A tryptophan on a helix, joined by a second on a nearby strand, lay amid the charged residues of the site studied here. The target was the Ras-associating domain of human Ras association domain-containing protein 9, and the binder was an antibody Fv.

Target sequence: EEKEIVVWVCQEEKLVCGLTKRTTSADVIQALLEEHEATFGEKRFLLGKPSDYCIIEKWRGSERVLPPLTRILKLWKAWGDEQPNMQFVLVKADA

Starting antibody: VH: QVQLVQSGAEVKKPGASVKVSCKAFGYTFTSYFMHWVRQAPGQGLEWVGWIYPGDGDTNYAQKFQGRVTMTRDTSISTAYMELSRLRSDDTAVYYCARLKSPPIGLDIWGQGTMVTVSS VL: DIQMTQSPSSVSASVGDRVTIACRASESIGRYLNWYQQRPGKAPQLLIYAADSLQSGVPSRFSGSGSGTDFTLTINSLQPEDFATYYCQQLYNLPFTFGGGTKLEIK

Folding the sequences together gives this model.
């Protein structure tokens, strides 16, 4: 039932489905970039490789970069009643 | 109504093991992380680890890795922390505490269980 | 590990005084900082979360401030029940470390 999360990509909500308890933030990044490429093809604007990106959690003006191996569904569930007040956002990590 | 009730004080010899229980009341036990924190006499608070009762997943502080095991029995809403190969410096009060959410933190604490390790 | 440094380690004060306790993190933790009050012989109790938000039931004489690495807990007009030990804790990254504590004693 809670096998999906929302990740913001360029100010647009993306629903990521099919999550398992083992799904990591790196897995989600990969899925988001694959969907972006499938949707936009040569017009895509997310041009980095998966390792160039990270997911951040944003809450009340605070940000935390999720380690690549974070089990993201478990983290989401831990937010409980605060889920509406936080966001996961895909960002390009600096080099 | 929301509370955590822990097992009673224990006295152990070095090398033995101890298992402390923590029973949850008044909330959905499987929906919140349970943390364990200890406090040696006259000392500060030290994080031991957490368990997620919904699936039994755990994470332990590095210094306890290999000596601590956290488990739960969801049928009686009870979490357990077992610490093996006890040393005198494991003498402490051991607390369980519920994580309400990452930003709110440990909002409900058990009363503590004194574990004394002496020869 | 993120180290949390509290100062002072102890303070003596009188009823009615204003007290400020500091907590410093070894790296930025945003606002993922809690304060706990522990009365002698009792379990800790959550006092402030998210650096500056009062837990339900906590008197308004308590306040928190800060973000990043430097945080403070302020108690205005101390009451007899406020003589306790106060701990900060970061909830930014595992392990969720605590400060060393500040013992507030009656003068």
């Amino acid at each position: 039932e809670e096998k999906e999360i929302v990740v913001w990509v360029c100010q647009e909500e993306k629903l990521v489905c099919g999550l398992t308890k083992r799904t990591t933030s790196a897995d989600v990044i990969q899925a988001l970039l694959e969907e972006h490429e499938a949707t936009f093809g040569e017009k895509r604007f997310l041009l980095g490789k998966p390792s160039d990106y990270c997911i951040i959690e944003k809450w009340r003006g605070s940000e935390r970069v999720l380690p690549p191996l974070t089990r993201i569904l478990k983290l989401w569930k831990a937010w409980g009643d605060e889920q509406p007040n936080m966001q996961f956002v895909l960002v390009k990590a600096d080099a | 109504q929301v509370q955590l009730v822990q097992s009673g004080a224990e006295v152990k010899k070095p090398g033995a093991s101890v298992k402390v229980s923590c029973k949850a009341f008044g909330y959905t036990f499987t929906s919140y992380f349970m943390h364990w924190v200890r406090q040696a006499p006259g000392q500060g608070l030290e994080w031991v680890g957490w368990i997620y009762p919904g699936d039994g997943d755990t994470n332990y502080a590095q210094k306890f890795q290999g000596r601590v095991t956290m488990t739960r029995d969801t049928s009686i809403s009870t979490a357990y922390m077992e610490l093996s190969r006890l040393r005198s410096d494991d003498t402490a009060v051991y607390y369980c505490a519920r994580l309400k959410s990452p930003p709110i933190g440990l909002d409900i604490w058990g009363q503590g269980t004194m574990v004394t390790v002496s020869s | 590990d993120i180290q949390m440094t509290q100062s002072p380690s102890s303070v003596s004060a009188s009823v009615g005084d204003r007290v400020t306790i500091a907590c410093r993190a070894s790296e930025s933790i945003g606002r993922y900082l809690n304060w706990y009050q522990q009365r002698p012989g009792k379990a800790p109790q959550l006092l402030i979360y998210a650096a500056d938000s009062l837990q339900s039931g906590v008197p308004s004489r308590f306040s928190g401030s800060g973000s990043g690495t430097d945080f403070t807990l302020t108690i205005n007009s101390l009451q007899p029940e406020d003589f306790a030990t106060y701990y900060c804790q970061q909830l930014y990254n595992l392990p969720f470390t605590f400060g060393g504590g500040t013992k507030l004693e009656i003068k």

All structures and outcomes were computed rather than measured, with each effect judged by comparing modelled interfaces. Numbering ran sequentially along each chain, not by an antibody scheme.

At the start, the heavy chain faced mainly the target's Arg71 to Glu82 region, including the helix bearing Trp79. The light chain faced target Glu57 to Arg64, including Trp59.

## Mutant 1

Heavy-chain p.Phe33Leu was combined with light-chain p.Tyr92Trp, and predicted affinity fell. Phe33, in CDR-H1, had rested against target Lys74 and Ala78, and Tyr92, in CDR-L3, against target Arg64. The mutant could not be placed reliably on the target, so its contacts offered no explanation.

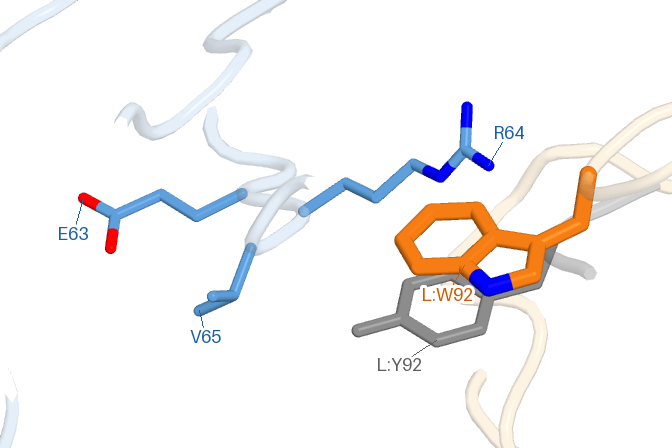
Light-chain p.Tyr92Trp, with the old side chain gray, the new one orange, and target Glu63, Arg64 and Val65 blue. Only one of the repeated predictions is pictured each time, with dashes for its possible hydrogen bonds; some don't hold up in repeat predictions, and the text doesn't count them.

## Mutant 2

Together, heavy-chain p.Asp57Phe and light-chain p.Tyr32Gln were predicted to destabilize the complex. Asp57, in CDR-H2, had formed salt bridges with target Arg71 and Lys74, while Tyr32, in CDR-L1, had hydrogen-bonded to target Glu57. Phenylalanine could not form salt bridges, a plausible cost, but the new arrangement was uncertain and neither mutation was tested alone.

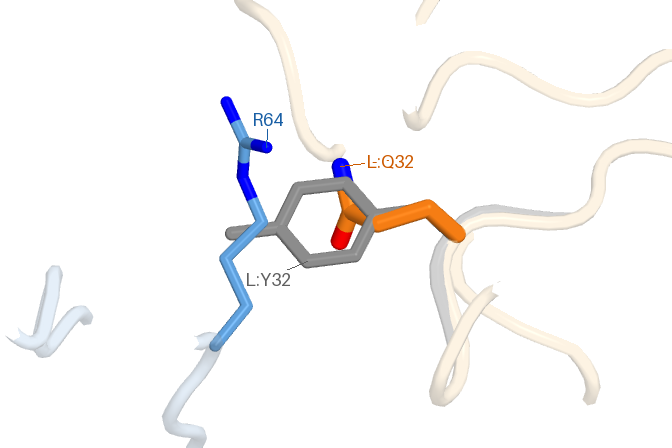
Light-chain p.Tyr32Gln with target Arg64, the old binder overlaid on the new pose.

## Mutant 3

Light-chain p.Tyr92Gln left predicted affinity about the same, and the starting design was kept. A neutral amide replaced the ring that had lain against target Arg64. This hinted that the ring was dispensable, although no dependable binding geometry emerged.

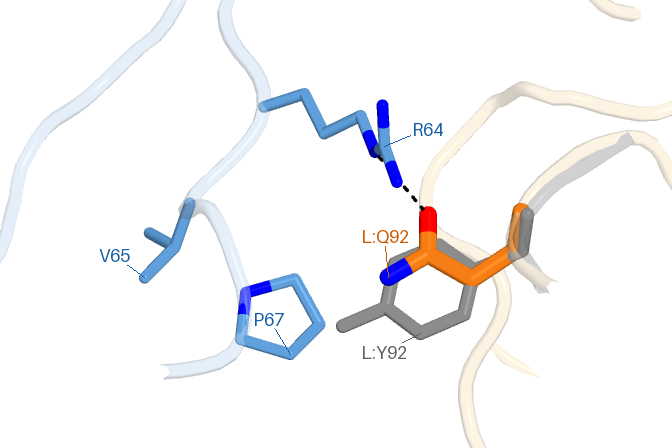
Light-chain p.Tyr92Gln with target Arg64, Val65 and Pro67, the old binder overlaid on the new pose.

## Mutant 4

With heavy-chain p.Asp57Gln and light-chain p.Asn93Glu, predicted affinity fell. Asp57 had paired with target Arg71 and Lys74, and Asn93, in CDR-L3, had hydrogen-bonded to target Arg64. Losing the heavy-chain charge may again have hurt, but the second mutation and an unreliable structure left the cause open.

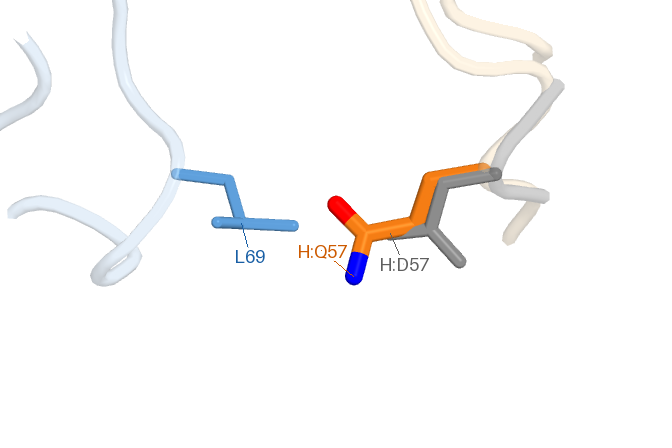
Heavy-chain p.Asp57Gln with target Leu69, the old binder overlaid on the new pose.

## Mutant 5

Light-chain p.Tyr92Glu was predicted to destabilize the complex. An acid might have seemed a natural replacement for the tyrosine beside target Arg64, but no trustworthy pose resulted. Since the similarly sized glutamine had been tolerated, the charge was the likelier problem, perhaps because target Glu63 lay nearby.

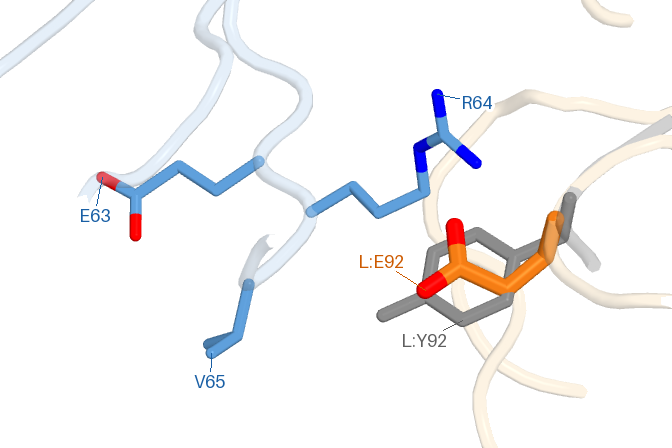
Light-chain p.Tyr92Glu with target Glu63, Arg64 and Val65.

## Mutant 6

Heavy-chain p.Lys100Tyr and p.Pro102Lys altered CDR-H3, and predicted affinity rose. Tyr100 replaced a salt bridge to target Asp81 with a hydrogen bond. Lys102 kept proline's packing against target Ala78 and Trp79, adding a salt bridge to Glu57 and a backbone-to-backbone hydrogen bond with Ala78, though it approached the like-charged Arg64. Heavy-chain Tyr52 also gained contact with target Lys77, and light-chain Tyr32 with target Trp79.

Lysine plausibly suited this spot because its hydrocarbon stem could pack while its charged tip reached an acid, but the two mutations' effects could not be separated. Both entered the best design so far.

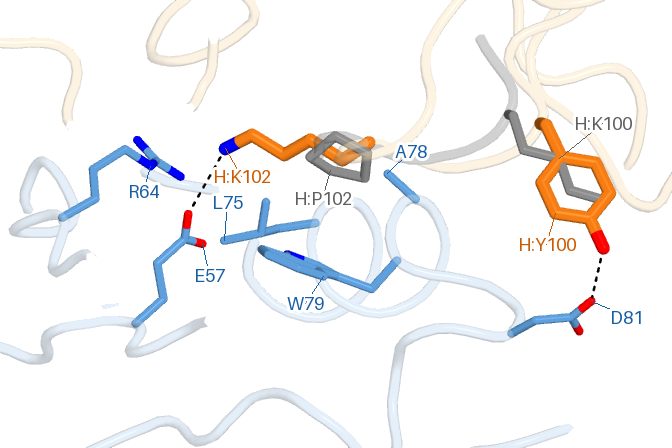
Heavy-chain p.Lys100Tyr and p.Pro102Lys with target Glu57, Arg64, Ala78, Trp79 and Asp81.

## Mutant 7

Pairing heavy-chain p.Tyr100Gly with light-chain p.Asn93Asp made predicted affinity fall sharply. The old residues had hydrogen-bonded to target Asp81 and Arg64, respectively. Glycine removed a side chain and may have loosened CDR-H3, but the pose was uncertain and the new acid could also have contributed.

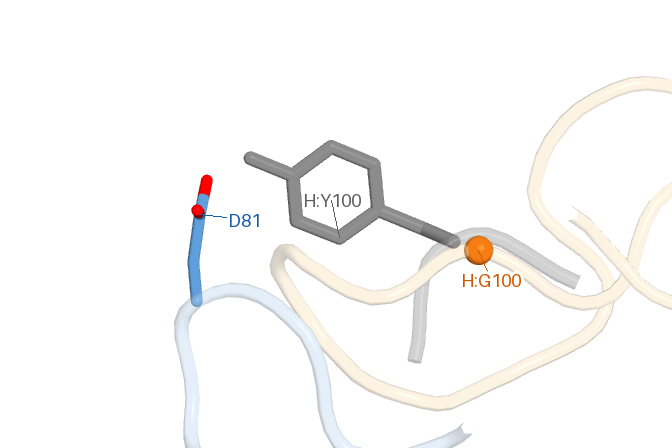
Heavy-chain p.Tyr100Gly with target Asp81.

## Mutant 8

Light-chain p.Tyr92Trp, now alone, was predicted to stabilize the complex slightly and was carried forward. Like tyrosine, tryptophan lay against target Arg64 and made a backbone hydrogen bond to it. Its broader ring perhaps covered the arginine better. This cast suspicion on heavy-chain Leu33 in the first mutant, although the background had since changed.

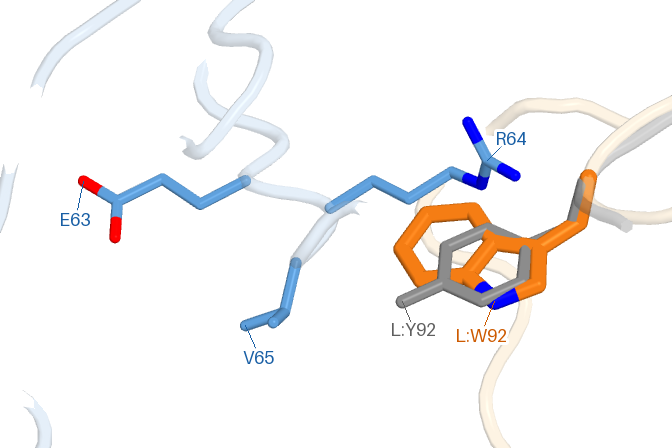
Light-chain p.Tyr92Trp with target Glu63, Arg64 and Val65.

## Mutant 9

Heavy-chain p.Pro103Ile made little difference to predicted affinity and was not retained. Either residue at this CDR-H3 position nestled against target Trp59, Trp79 and Glu82, suggesting that nonpolar packing mattered more than proline's rigidity. Changes elsewhere may have cancelled out: for example, heavy-chain Thr58 gained a backbone hydrogen bond to target Arg71, while heavy-chain Lys102 lost its salt bridge to target Glu57.

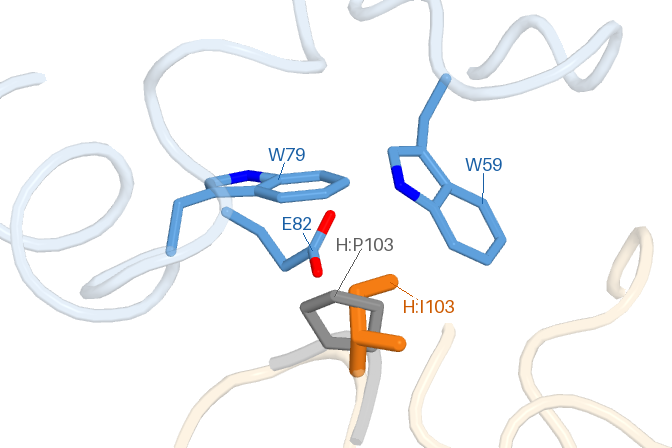
Heavy-chain p.Pro103Ile with target Trp59, Trp79 and Glu82.

## Mutant 10

After light-chain p.Ala50Ile in CDR-L2, predicted affinity fell. Both residues touched target Trp59, but the bulkier isoleucine may have nudged the partners out of alignment. Despite new heavy-chain contacts with target Ala78 and Asp81, light-chain Arg31 lost its backbone hydrogen bond to target Ser62, and heavy-chain Asp57 and Lys102 lost packing against target Lys74 and Ala78, respectively.

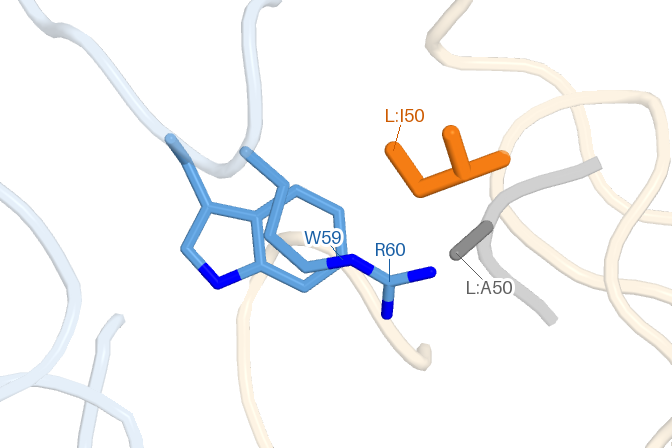
Light-chain p.Ala50Ile with target Trp59 and Arg60.

## Mutant 11

Heavy-chain p.Phe33Tyr was predicted to destabilize the complex. Phenylalanine had fitted against target Lys74, Lys77 and Ala78. Tyrosine kept the latter two contacts but exchanged packing against Lys74 for a hydrogen bond to its backbone. Among other shifts, heavy-chain Asp57 also stopped packing against that lysine. Accommodating the hydroxyl apparently cost more than the new bond returned.

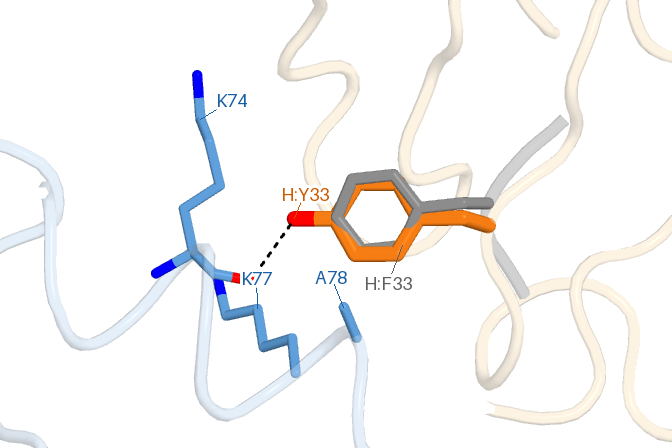
Heavy-chain p.Phe33Tyr with target Lys74, Lys77 and Ala78.

## Mutant 12

Heavy-chain p.Tyr52Asp and light-chain p.Ser53Asp together raised predicted affinity, giving a new best design so far. In CDR-H2, Tyr52 had simply leaned on target Lys77, whereas Asp52 packed against both Lys74 and Lys77 and formed salt bridges with them. In CDR-L2, Asp53 turned a hydrogen bond with target Arg60 into a salt bridge. Heavy-chain Thr30 also gained a backbone hydrogen bond to target Lys77. Matching acids to basic patches was the likely benefit of the pair.

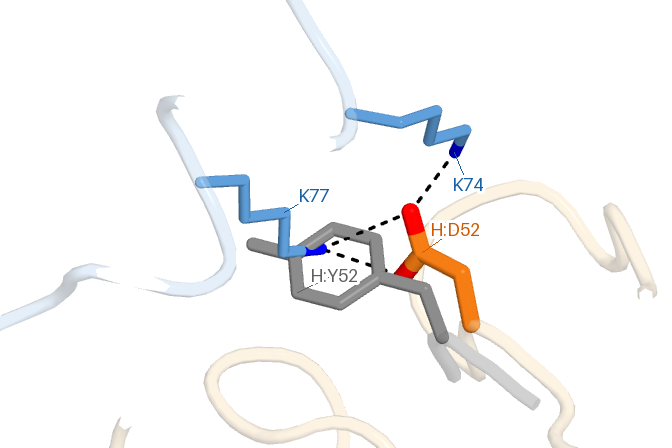
Heavy-chain p.Tyr52Asp with target Lys74 and Lys77.

## Mutant 13

With light-chain p.Asp53Gln, predicted affinity held roughly steady, so aspartate stayed. Glutamine touched target Arg60 without a salt bridge. In possible compensation, light-chain Arg31 no longer held its positive charge near Arg60, and heavy-chain Asp57 gained a salt bridge to target Lys21. A charge at light-chain position 53 therefore seemed optional.

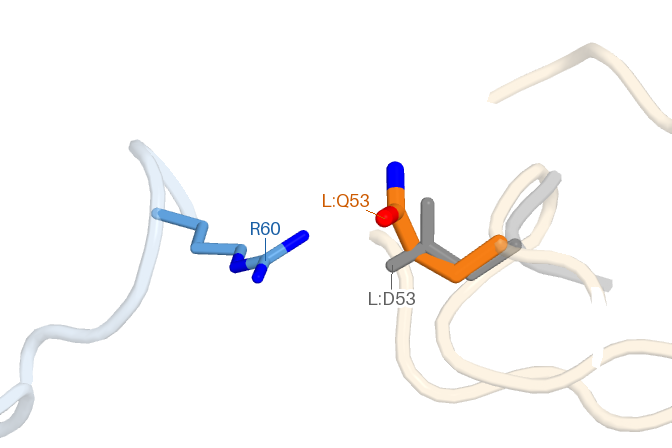
Light-chain p.Asp53Gln with target Arg60.

## Mutant 14

Light-chain p.Tyr32Ile was predicted to leave stability essentially unchanged and was not adopted. Tyrosine had hydrogen-bonded to target Glu57 and touched Trp59, Ser62 and Trp79, whereas isoleucine kept only the Trp59 contact. Light-chain Trp92 gained packing against target Ser62 and Glu63, but the contacts did not fully explain why the losses were tolerated.

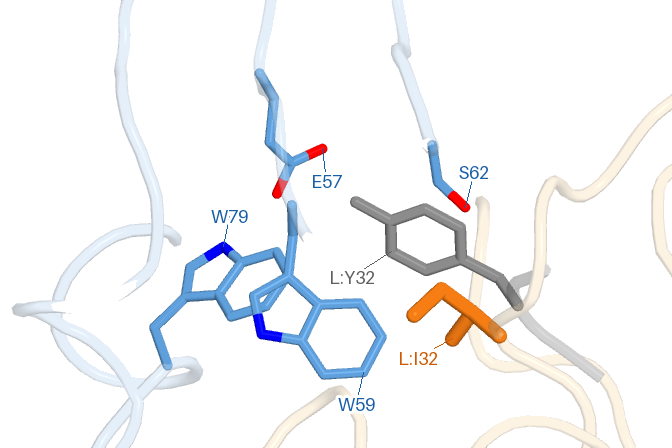
Light-chain p.Tyr32Ile with target Glu57, Trp59, Ser62 and Trp79.

## Mutant 15

Heavy-chain p.Phe33Trp lowered predicted affinity. The larger ring retained contact with target Lys74 and Ala78 but lost Lys77. Heavy-chain Asp52, Ser101 and Lys102 also lost packing along the same helix. Taken with the tyrosine result, this suggested a space that fitted phenylalanine and accepted larger rings poorly.

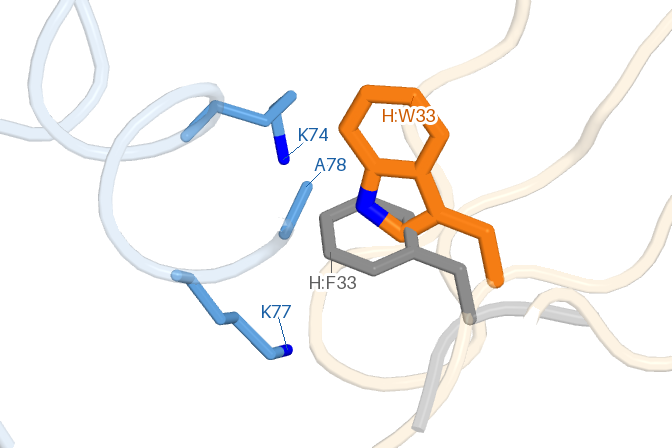
Heavy-chain p.Phe33Trp with target Lys74, Lys77 and Ala78.

## Mutant 16

Heavy-chain p.Lys102Pro and light-chain p.Asp53Ser restored two starting residues and were predicted to destabilize the complex. Proline still lay against target Ala78 and Trp79, but lacked the salt bridge to Glu57 and the backbone hydrogen bond with Ala78, consistent with having neither a charge nor a backbone NH. Serine only grazed target Arg60. The earlier tolerance of light-chain Gln53 pointed toward proline as the larger cost, without proving it.

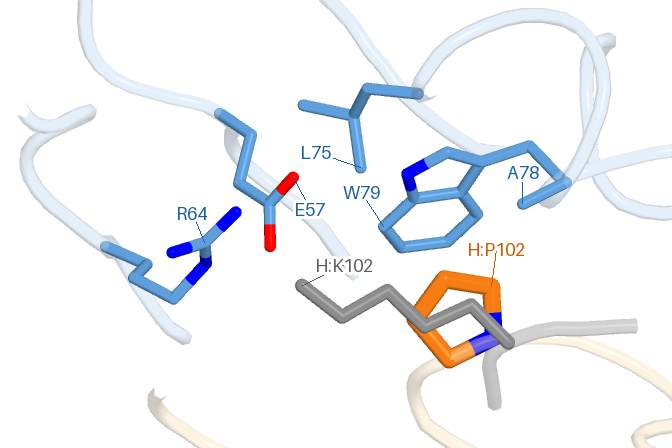
Heavy-chain p.Lys102Pro with target Glu57, Arg64, Leu75, Ala78 and Trp79.

## Mutant 17

With light-chain p.Phe96Leu in CDR-L3, predicted affinity rose slightly, and the mutation was kept. Neither residue made a consistent contact with the target. Heavy-chain Lys102 gained packing against target Glu57, while heavy-chain Trp50 lost it against target Lys74. The effect was presumably indirect, perhaps a small adjustment of neighbouring loops.

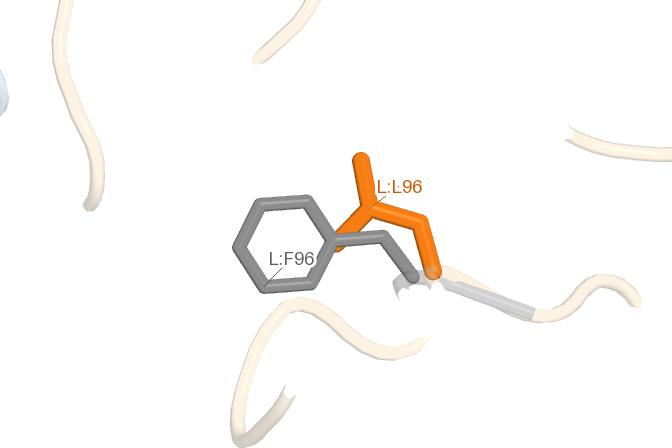
Light-chain p.Phe96Leu, with no target residue near enough to be drawn.

## What the predictions favored

The best design overall carried heavy-chain p.Tyr52Asp, p.Lys100Tyr and p.Pro102Lys with light-chain p.Ser53Asp, p.Tyr92Trp and p.Phe96Leu. Its predicted affinity was far above that of the start, and its interface was modelled with confidence.

Final antibody: VH: QVQLVQSGAEVKKPGASVKVSCKAFGYTFTSYFMHWVRQAPGQGLEWVGWIDPGDGDTNYAQKFQGRVTMTRDTSISTAYMELSRLRSDDTAVYYCARLYSKPIGLDIWGQGTMVTVSS VL: DIQMTQSPSSVSASVGDRVTIACRASESIGRYLNWYQQRPGKAPQLLIYAADDLQSGVPSRFSGSGSGTDFTLTINSLQPEDFATYYCQQLWNLPLTFGGGTKLEIK

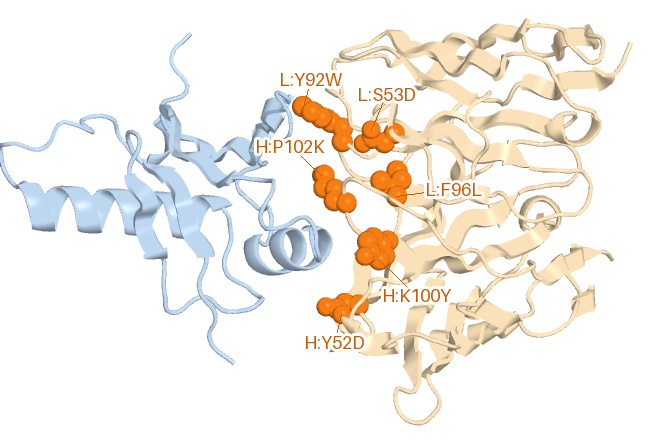
The whole final complex, with the target pale blue, the binder pale orange and the side chains that differ from the start as orange spheres.

On the heavy chain, the predictions favored acids at positions 52, 55 and 57, facing target Arg71, Lys74 and Lys77, with phenylalanine at 33 against the helix. In CDR-H3 they favored the pairing of Tyr100, bonded to target Asp81, with Lys102, which spanned target Glu57, Ala78 and Trp79. Either proline or isoleucine at 103 served against the target's two tryptophans.

On the light chain, they favored a small residue at 50 beside target Trp59 and, modestly, tryptophan at 92 against target Arg64 and leucine at 96. Aspartate or glutamine at 53 suited target Arg60, and position 32 accepted tyrosine or isoleucine.

The predictions argued against enlarging heavy-chain Phe33 or light-chain Ala50, and against glutamate at light-chain 92. Removing heavy-chain Asp57, placing glycine at heavy-chain 100 and making light-chain 93 acidic also looked best avoided, though that evidence came only from paired mutations.